The starting design is a nanobody (VHH) of 123 residues that has no reliably predicted position on its target, the integrase DNA-binding domain-containing protein from Pseudomonadota. Every structure and binding outcome here comes from computer prediction rather than measurement.

Target sequence: MMVPPMALTDLKVKNLKPKGKPYKVSDFDGLFVSVQPNGSKLFRFKYRLNGKEGLLSFGKYPAVSLLKVR

Starting nanobody: QVQLVESGGGLVQAGGSLRLSCAASESISSFERIGWFRQAPGPEREFVATIFTRIGFTYYRNSVKGRFTISRDNAKNTVYLQMNNMKPEDTAVYYCAAGTGLTGLDEVSYDYWGQGTQVTVSS

A model of the two together, with the target as the first chain:
Amino acid sequence: MMVPPMALTDLKVKNLKPKGKPYKVSDFDGLFVSVQPNGSKLFRFKYRLNGKEGLLSFGKYPAVSLLKVR
Amino acid sequence: QVQLVESGGGLVQAGGSLRLSCAASESISSFERIGWFRQAPGPEREFVATIFTRIGFTYYRNSVKGRFTISRDNAKNTVYLQMNNMKPEDTAVYYCAAGTGLTGLDEVSYDYWGQGTQVTVSS
């Protein structure tokens, strides 16, 4: 079994700073952190089902950590 | 070799309940997600439900929401599908599947598959 490499670390997520617009920082396999202008960091998962894209929310950093959502 | 073994299939009357089990040959936390697909007569397996093993997040196809519940028992390396208020259209072979690194909820996103268990709902 092969475990994919991580693109983010907990330290990097902690240090992400808000910008004037929302932005995303990808991990892998559709997992990303959405950073909002107000400083909120949301873990999300982009997926495909029956040819359509969808988006799941896993929760907000730091109540939900990177290790937990992986 | 990773093995997934389904059990609990059988015949049930419409409105009845059935619980499927998927026993994994290794810790279910080794996978990012474990889920259920089903195949009625036809070429495609249909997504039913999945659980993201680390955080316990669950996702269901709309037609089974409120009737089916996916759950896990880490100590037993087992994932369950509790199927309530069953309907004839739930009749299918049910497959357990596990994924490690692919994006999506489609069948191509799961690396390991069980052999299937037949579920038949009589009217």
């Amino acid at each position: 079994m092969m475990v994919p490499p991580m693109a983010l670390t907990d330290l990097k997520v902690k240090n992400l700073k808000p910008k004037g617009k929302p932005y995303k920082v990808s991990d892998f396999d559709g997992l990303f952190v959405s950073v909002q202008p107000n400083g909120s960091k949301l873990f999300r998962f982009k997926y495909r089902l029956n040819g359509k894209e969808g988006l799941l929310s896993f929760g907000k950093y730091p109540a939900v950590s990177l290790l937990k959502v992986r | 070799q990773v093995q997934l073994v389904e059990s609990g299939g059988g015949l049930v009357q419409a409105g009845g309940s059935l619980r499927l089990s998927c026993a994994a040959s290794e810790s279910i936390s080794s996978f990012e997600r474990i889920g259920w697909f089903r195949q009625a007569p036809g070429p495609e397996r249909e997504f039913v439900a999945t659980i993201f093993t680390r955080i316990g997040f669950t996702y269901y196809r709309n037609s089974v929401k409120g009737r089916f519940t996916i759950s896990r028992d880490n100590a037993k390396n087992t994932v369950y599908l509790q199927m309530n208020n069953m309907k004839p259209e739930d009749t299918a072979v049910y497959y357990c599947a596990a994924g490690t690194g692919l994006t999506g909820l489609d069948e191509v996103s799961y690396d390991y598959w069980g052999q299937g268990t037949q579920v038949t709902v009589s009217s």

Numbering runs sequentially along each chain, not by an antibody scheme. Swaps are always in the nanobody, and each variant is built on and compared with the running best.

## Tyrosine at 104

Q: G104 lies in the nanobody's CDR3 loop, with no contacts that can yet be assigned. What does G104→Y do?

A: The variant ranks worse and is dropped. Its placement is also uncertain, so contacts offer no explanation.

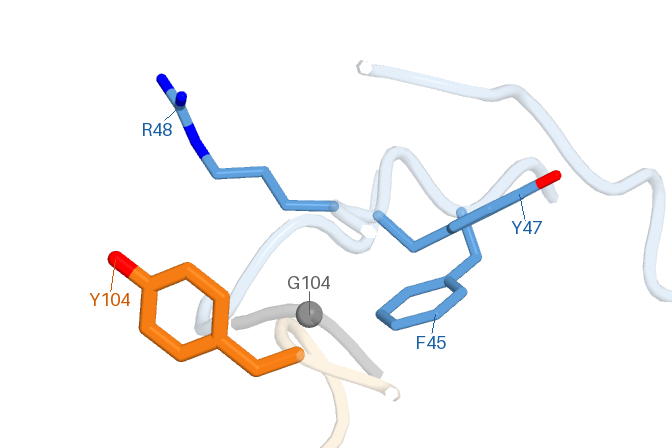
G104→Y near target F45, Y47 and R48, with the old side chain gray, the new one orange and target residues blue. Dashes in these pictures mark polar contacts in a single prediction; only those that persist from model to model count as bonds in the text.

## Phenylalanine at 105

Q: Neighboring L105 also has no known partners. How does the aromatic swap L105→F fare?

A: It is computed to be unfavorable. The nanobody still has no settled position, and leucine stays.

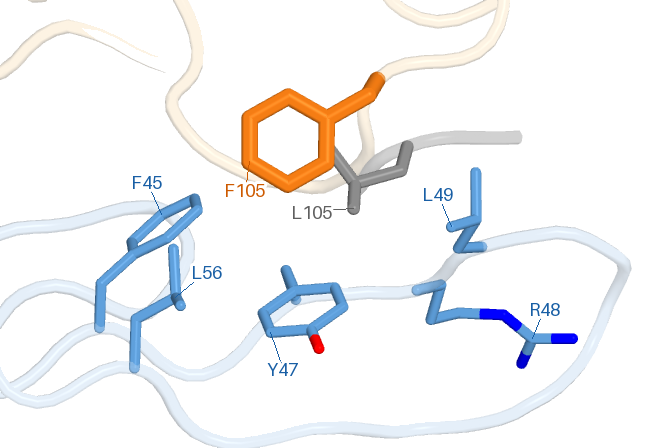
L105→F near target F45, Y47, L49 and L56.

## Methionine at 102

Q: L102 is another CDR3 residue without assignable contacts. What comes of L102→M?

A: This variant ranks better and becomes the running best. A defined pose appears, with M102 nestled against target F28, L31, F45 and F58. It hydrogen-bonds to target D29 through backbone and pairs backbone to backbone with target G30. Methionine is unbranched and flexible, so it may fit among these rings more easily than leucine.

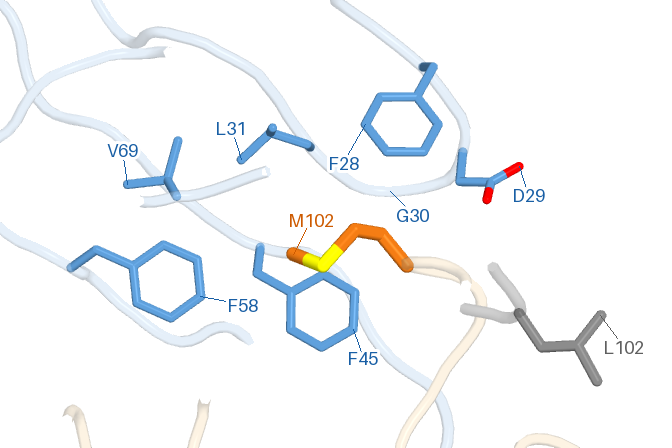
L102→M with target F28, D29, G30, L31, F45 and F58.

## Phenylalanine at 54

Q: R54, in CDR2, rests against target K68 and hydrogen-bonds to the backbone of target R70. What happens with R54→F?

A: The design ranks far worse and loses its defined pose. Phenylalanine's side chain cannot donate that hydrogen bond, which probably matters. Arginine is kept.

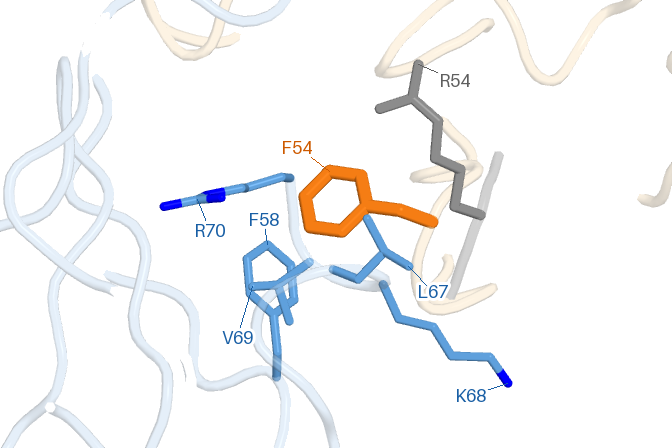
R54→F beside target L67, K68, V69 and R70.

## Arginine at 105

Q: L105 now lies against target F45, Y47 and L49 and forms a backbone-to-backbone hydrogen bond with target R48. How does L105→R compare?

A: It is computed to be strongly unfavorable, with no dependable placement. A charge likely suits this hydrophobic patch poorly, though shape may matter too. The swap is discarded.

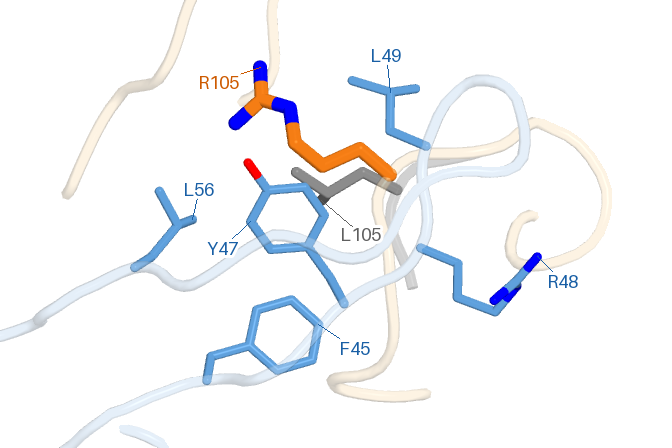
L105→R with target F45, Y47, R48 and L49.

## Isoleucine at 103, methionine at 105

Q: T103, in CDR3, touches target D29, while L105 covers the patch just described. What do T103→I and L105→M do together?

A: The pair ranks far worse and is dropped, its pose unresolved. Isoleucine removes a hydroxyl near an acidic residue and methionine changes the shape on the patch, but their effects cannot be separated.

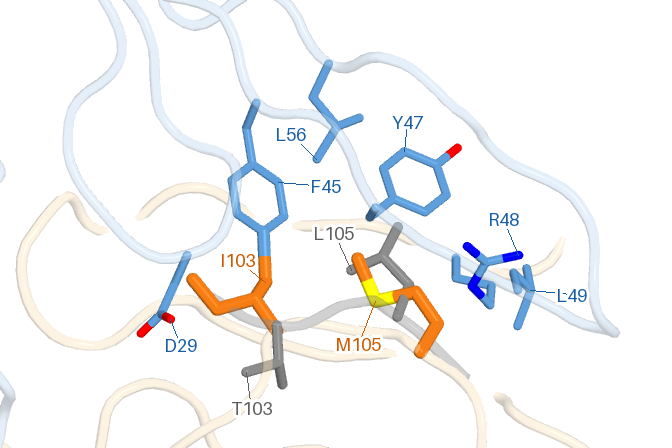
T103→I and L105→M near target D29, F45, Y47 and L49.

## Alanine at 101, arginine at 104

Q: In CDR3, G101 grazes target D29, and G104 brushes target F45, Y47 and R48. What follows from G101→A with G104→R?

A: Together they are computed to be highly unfavorable, and the pose becomes uncertain. Glycine allows tight turns and close approach, which either swap could hinder. Both glycines remain.

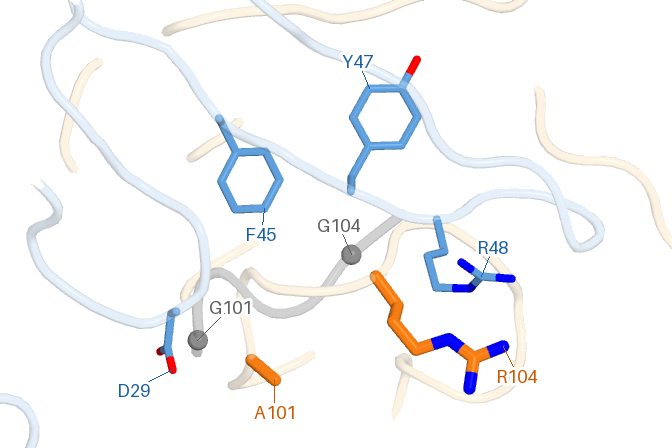
G101→A and G104→R near target D29, F45, Y47 and R48.

## Arginine at 104 alone

Q: G104 makes only those light contacts. What does G104→R do by itself?

A: It too ranks far worse, without a reliable pose, and is dropped. This swap alone could account for the previous result, leaving G101→A unjudged. Tyrosine also ranked worse here, so the loop may need glycine's small size or flexibility.

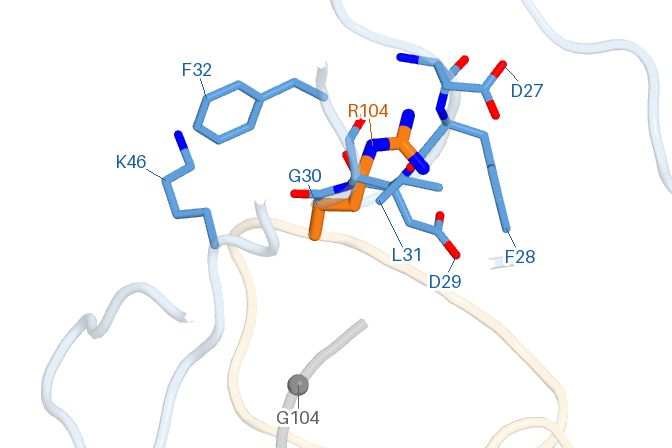
G104→R with target D27, F28, D29, G30 and K46.

## Lysine at 32

Q: E32, in CDR1, sits against target R70. What is the effect of reversing its charge with E32→K?

A: The variant ranks better and takes over as the running best. K32 keeps the R70 contact and adds target F28, while nanobody M102 loses touch with target L31. Charge alone would favor glutamate beside arginine, so the gain may come from lysine's longer hydrocarbon stem reaching the ring.

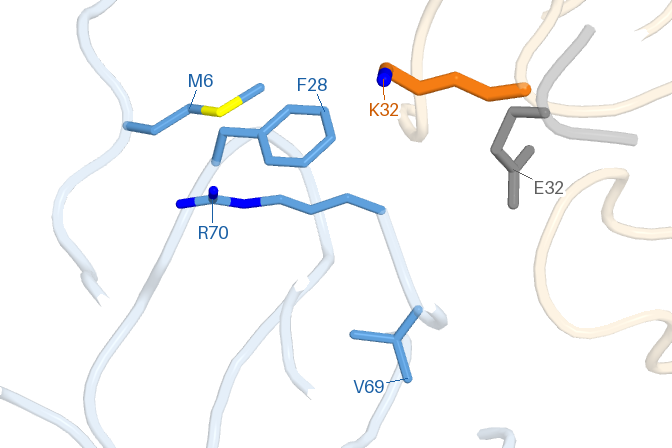
E32→K with target M6, F28, V69 and R70.

## Leucine at 57, methionine at 104

Q: F57, in CDR2, leans on target L56 and F58, and G104 still skims target F45, Y47 and R48. How do F57→L and G104→M fare?

A: The combination ranks far worse and is set aside. L57 keeps both partners, while M104 only grazes target R48. Nanobody T103 gains a backbone hydrogen bond with target R48, but M102 loses its bonds to target D29 and G30, and L105 leaves target F45. This suggests a displaced CDR3, consistent with other swaps at 104, although F57→L may contribute.

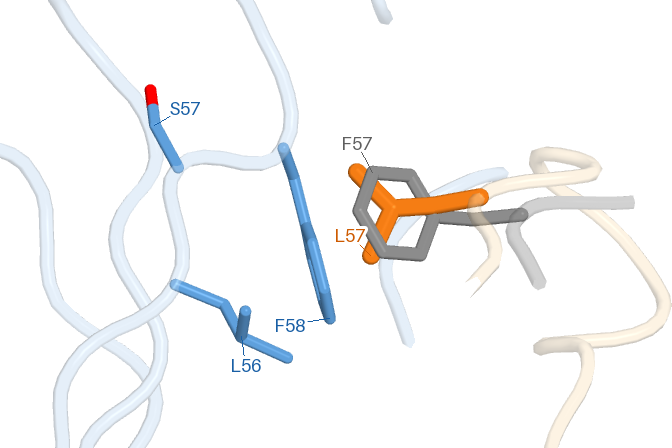
F57→L with target L56, S57 and F58.

## Proline at 105

Q: L105 meets target F45, Y47 and L49 with its side chain, and target R48 with its backbone. What does L105→P bring?

A: The computed effect is strongly unfavorable, and no clear pose remains. Proline lacks a backbone NH and constrains the loop, so it could disturb both kinds of contact. Leucine is retained.

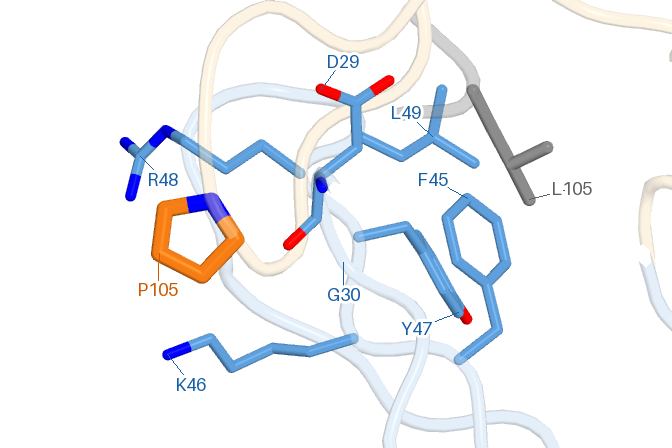
L105→P with target F45, K46, Y47, R48 and L49.

## Serine at 105

Q: Starting from those same leucine contacts, what happens with the small, polar swap L105→S?

A: Serine ranks far worse, leaves the placement uncertain and is dropped. It can still make backbone hydrogen bonds, so leucine's hydrophobic side chain appears important in its own right.

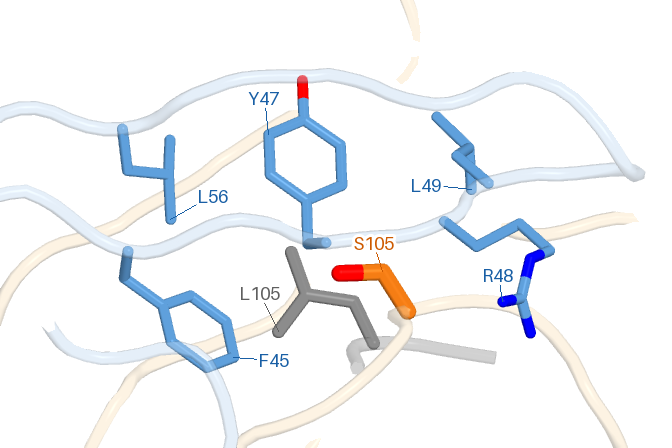
L105→S with target F45, Y47, L49 and L56.

## Alanine at 52, tryptophan at 103

Q: F52, in CDR2, contacts target F45, L56 and F58, and T103 meets target D29. How does F52→A with T103→W rank?

A: Far worse, with no trustworthy pose, so neither is kept. Removing a ring from the hydrophobic face or crowding D29 could each be responsible.

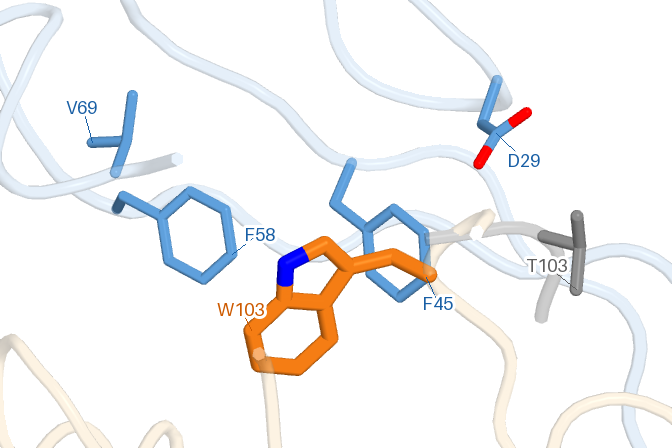
T103→W with target D29, F45, F58 and V69.

## Isoleucine at 53, alanine at 99

Q: Neither T53 in CDR2 nor G99 in CDR3 touches the target consistently. What do T53→I and G99→A do?

A: The pair is computed to be favorable, and both enter the running best. Neither new residue makes steady target contact, but nanobody R54 now lies against target L67 and hydrogen-bonds to its backbone. The swaps may adjust the loops indirectly, and neither can be credited alone.

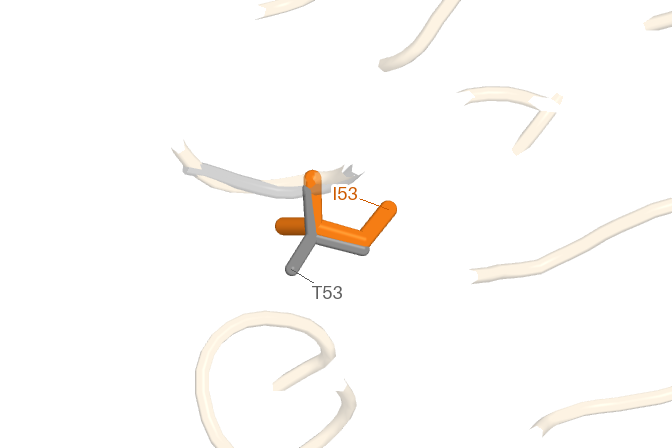
T53→I, with no target residue close enough to be drawn.

## Phenylalanine at 33

Q: R33, in CDR1, has no steady target partner. What results from R33→F?

A: The design ranks far worse, so arginine stays. F33 reaches target F45, while nanobody F52 loses target F45 and L56 and meets V69 instead. Nanobody K32 loses target F28, though it and R54 gain hydrogen bonds to the backbone of target R70. The new ring seems to displace F52, at a cost the added contacts do not repay.

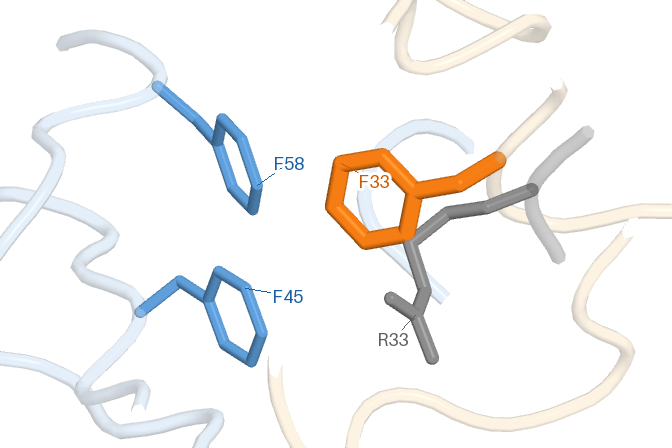
R33→F with target F45 and F58.

## Histidine at 103

Q: T103 still rests against target D29. How does T103→H compare?

A: It is computed to be unfavorable and is not kept. H103 retains D29 and nanobody M102 now presses against it too, but nanobody K32 loses target F28. The bulkier ring may nudge neighboring loops.

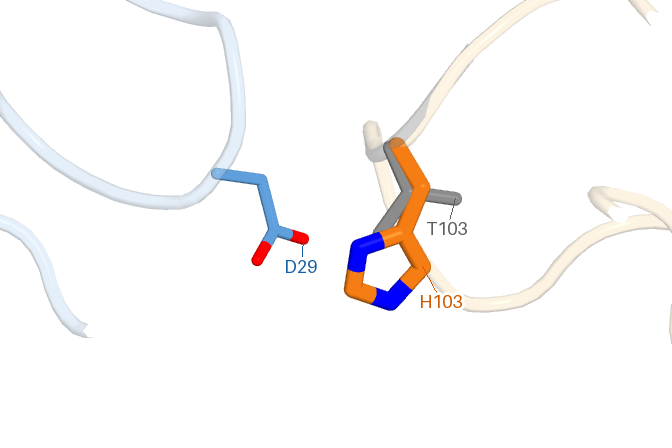
T103→H beside target D29.

## The design and its target

The overall best carries E32→K, T53→I, G99→A and L102→M. It ranks far better than the start, and its interface is predicted with moderate confidence.

Final nanobody: QVQLVESGGGLVQAGGSLRLSCAASESISSFKRIGWFRQAPGPEREFVATIFIRIGFTYYRNSVKGRFTISRDNAKNTVYLQMNNMKPEDTAVYYCAAATGMTGLDEVSYDYWGQGTQVTVSS

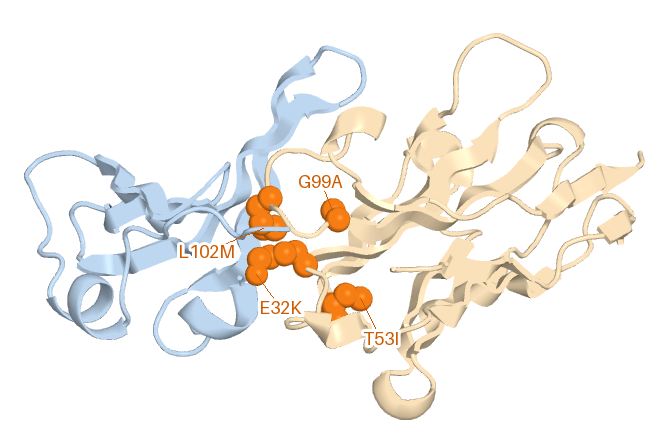
The whole final complex, with the target pale blue, the nanobody pale orange and side chains that differ from the start as orange spheres.

The predictions favor hydrophobic coverage of the target's strands. Flexible methionine suits nanobody position 102, among target F28, F45 and F58, and leucine suits 105, against target F45, Y47 and L49. Nanobody aromatics complete the cover: F52 and F57 around target L56 and F58, framework F47 on target L49, and Y59 hydrogen-bonded to target Y47. Their individual importance was not isolated.

Hydrogen bonds involving backbone line the edges, linking nanobody M102 to target D29 and G30, L105 and D106 to target R48, and I55 to target K68. Long basic side chains are favored at 54, reaching the target's L67 backbone, and at 32, spanning target F28 and R70. Isoleucine at 53 and alanine at 99 are favored as a pair.

The predictions argue against bulky replacements for the nanobody's G104 or T103, charged, small polar or proline residues at 105, and phenylalanine at 33 or 54.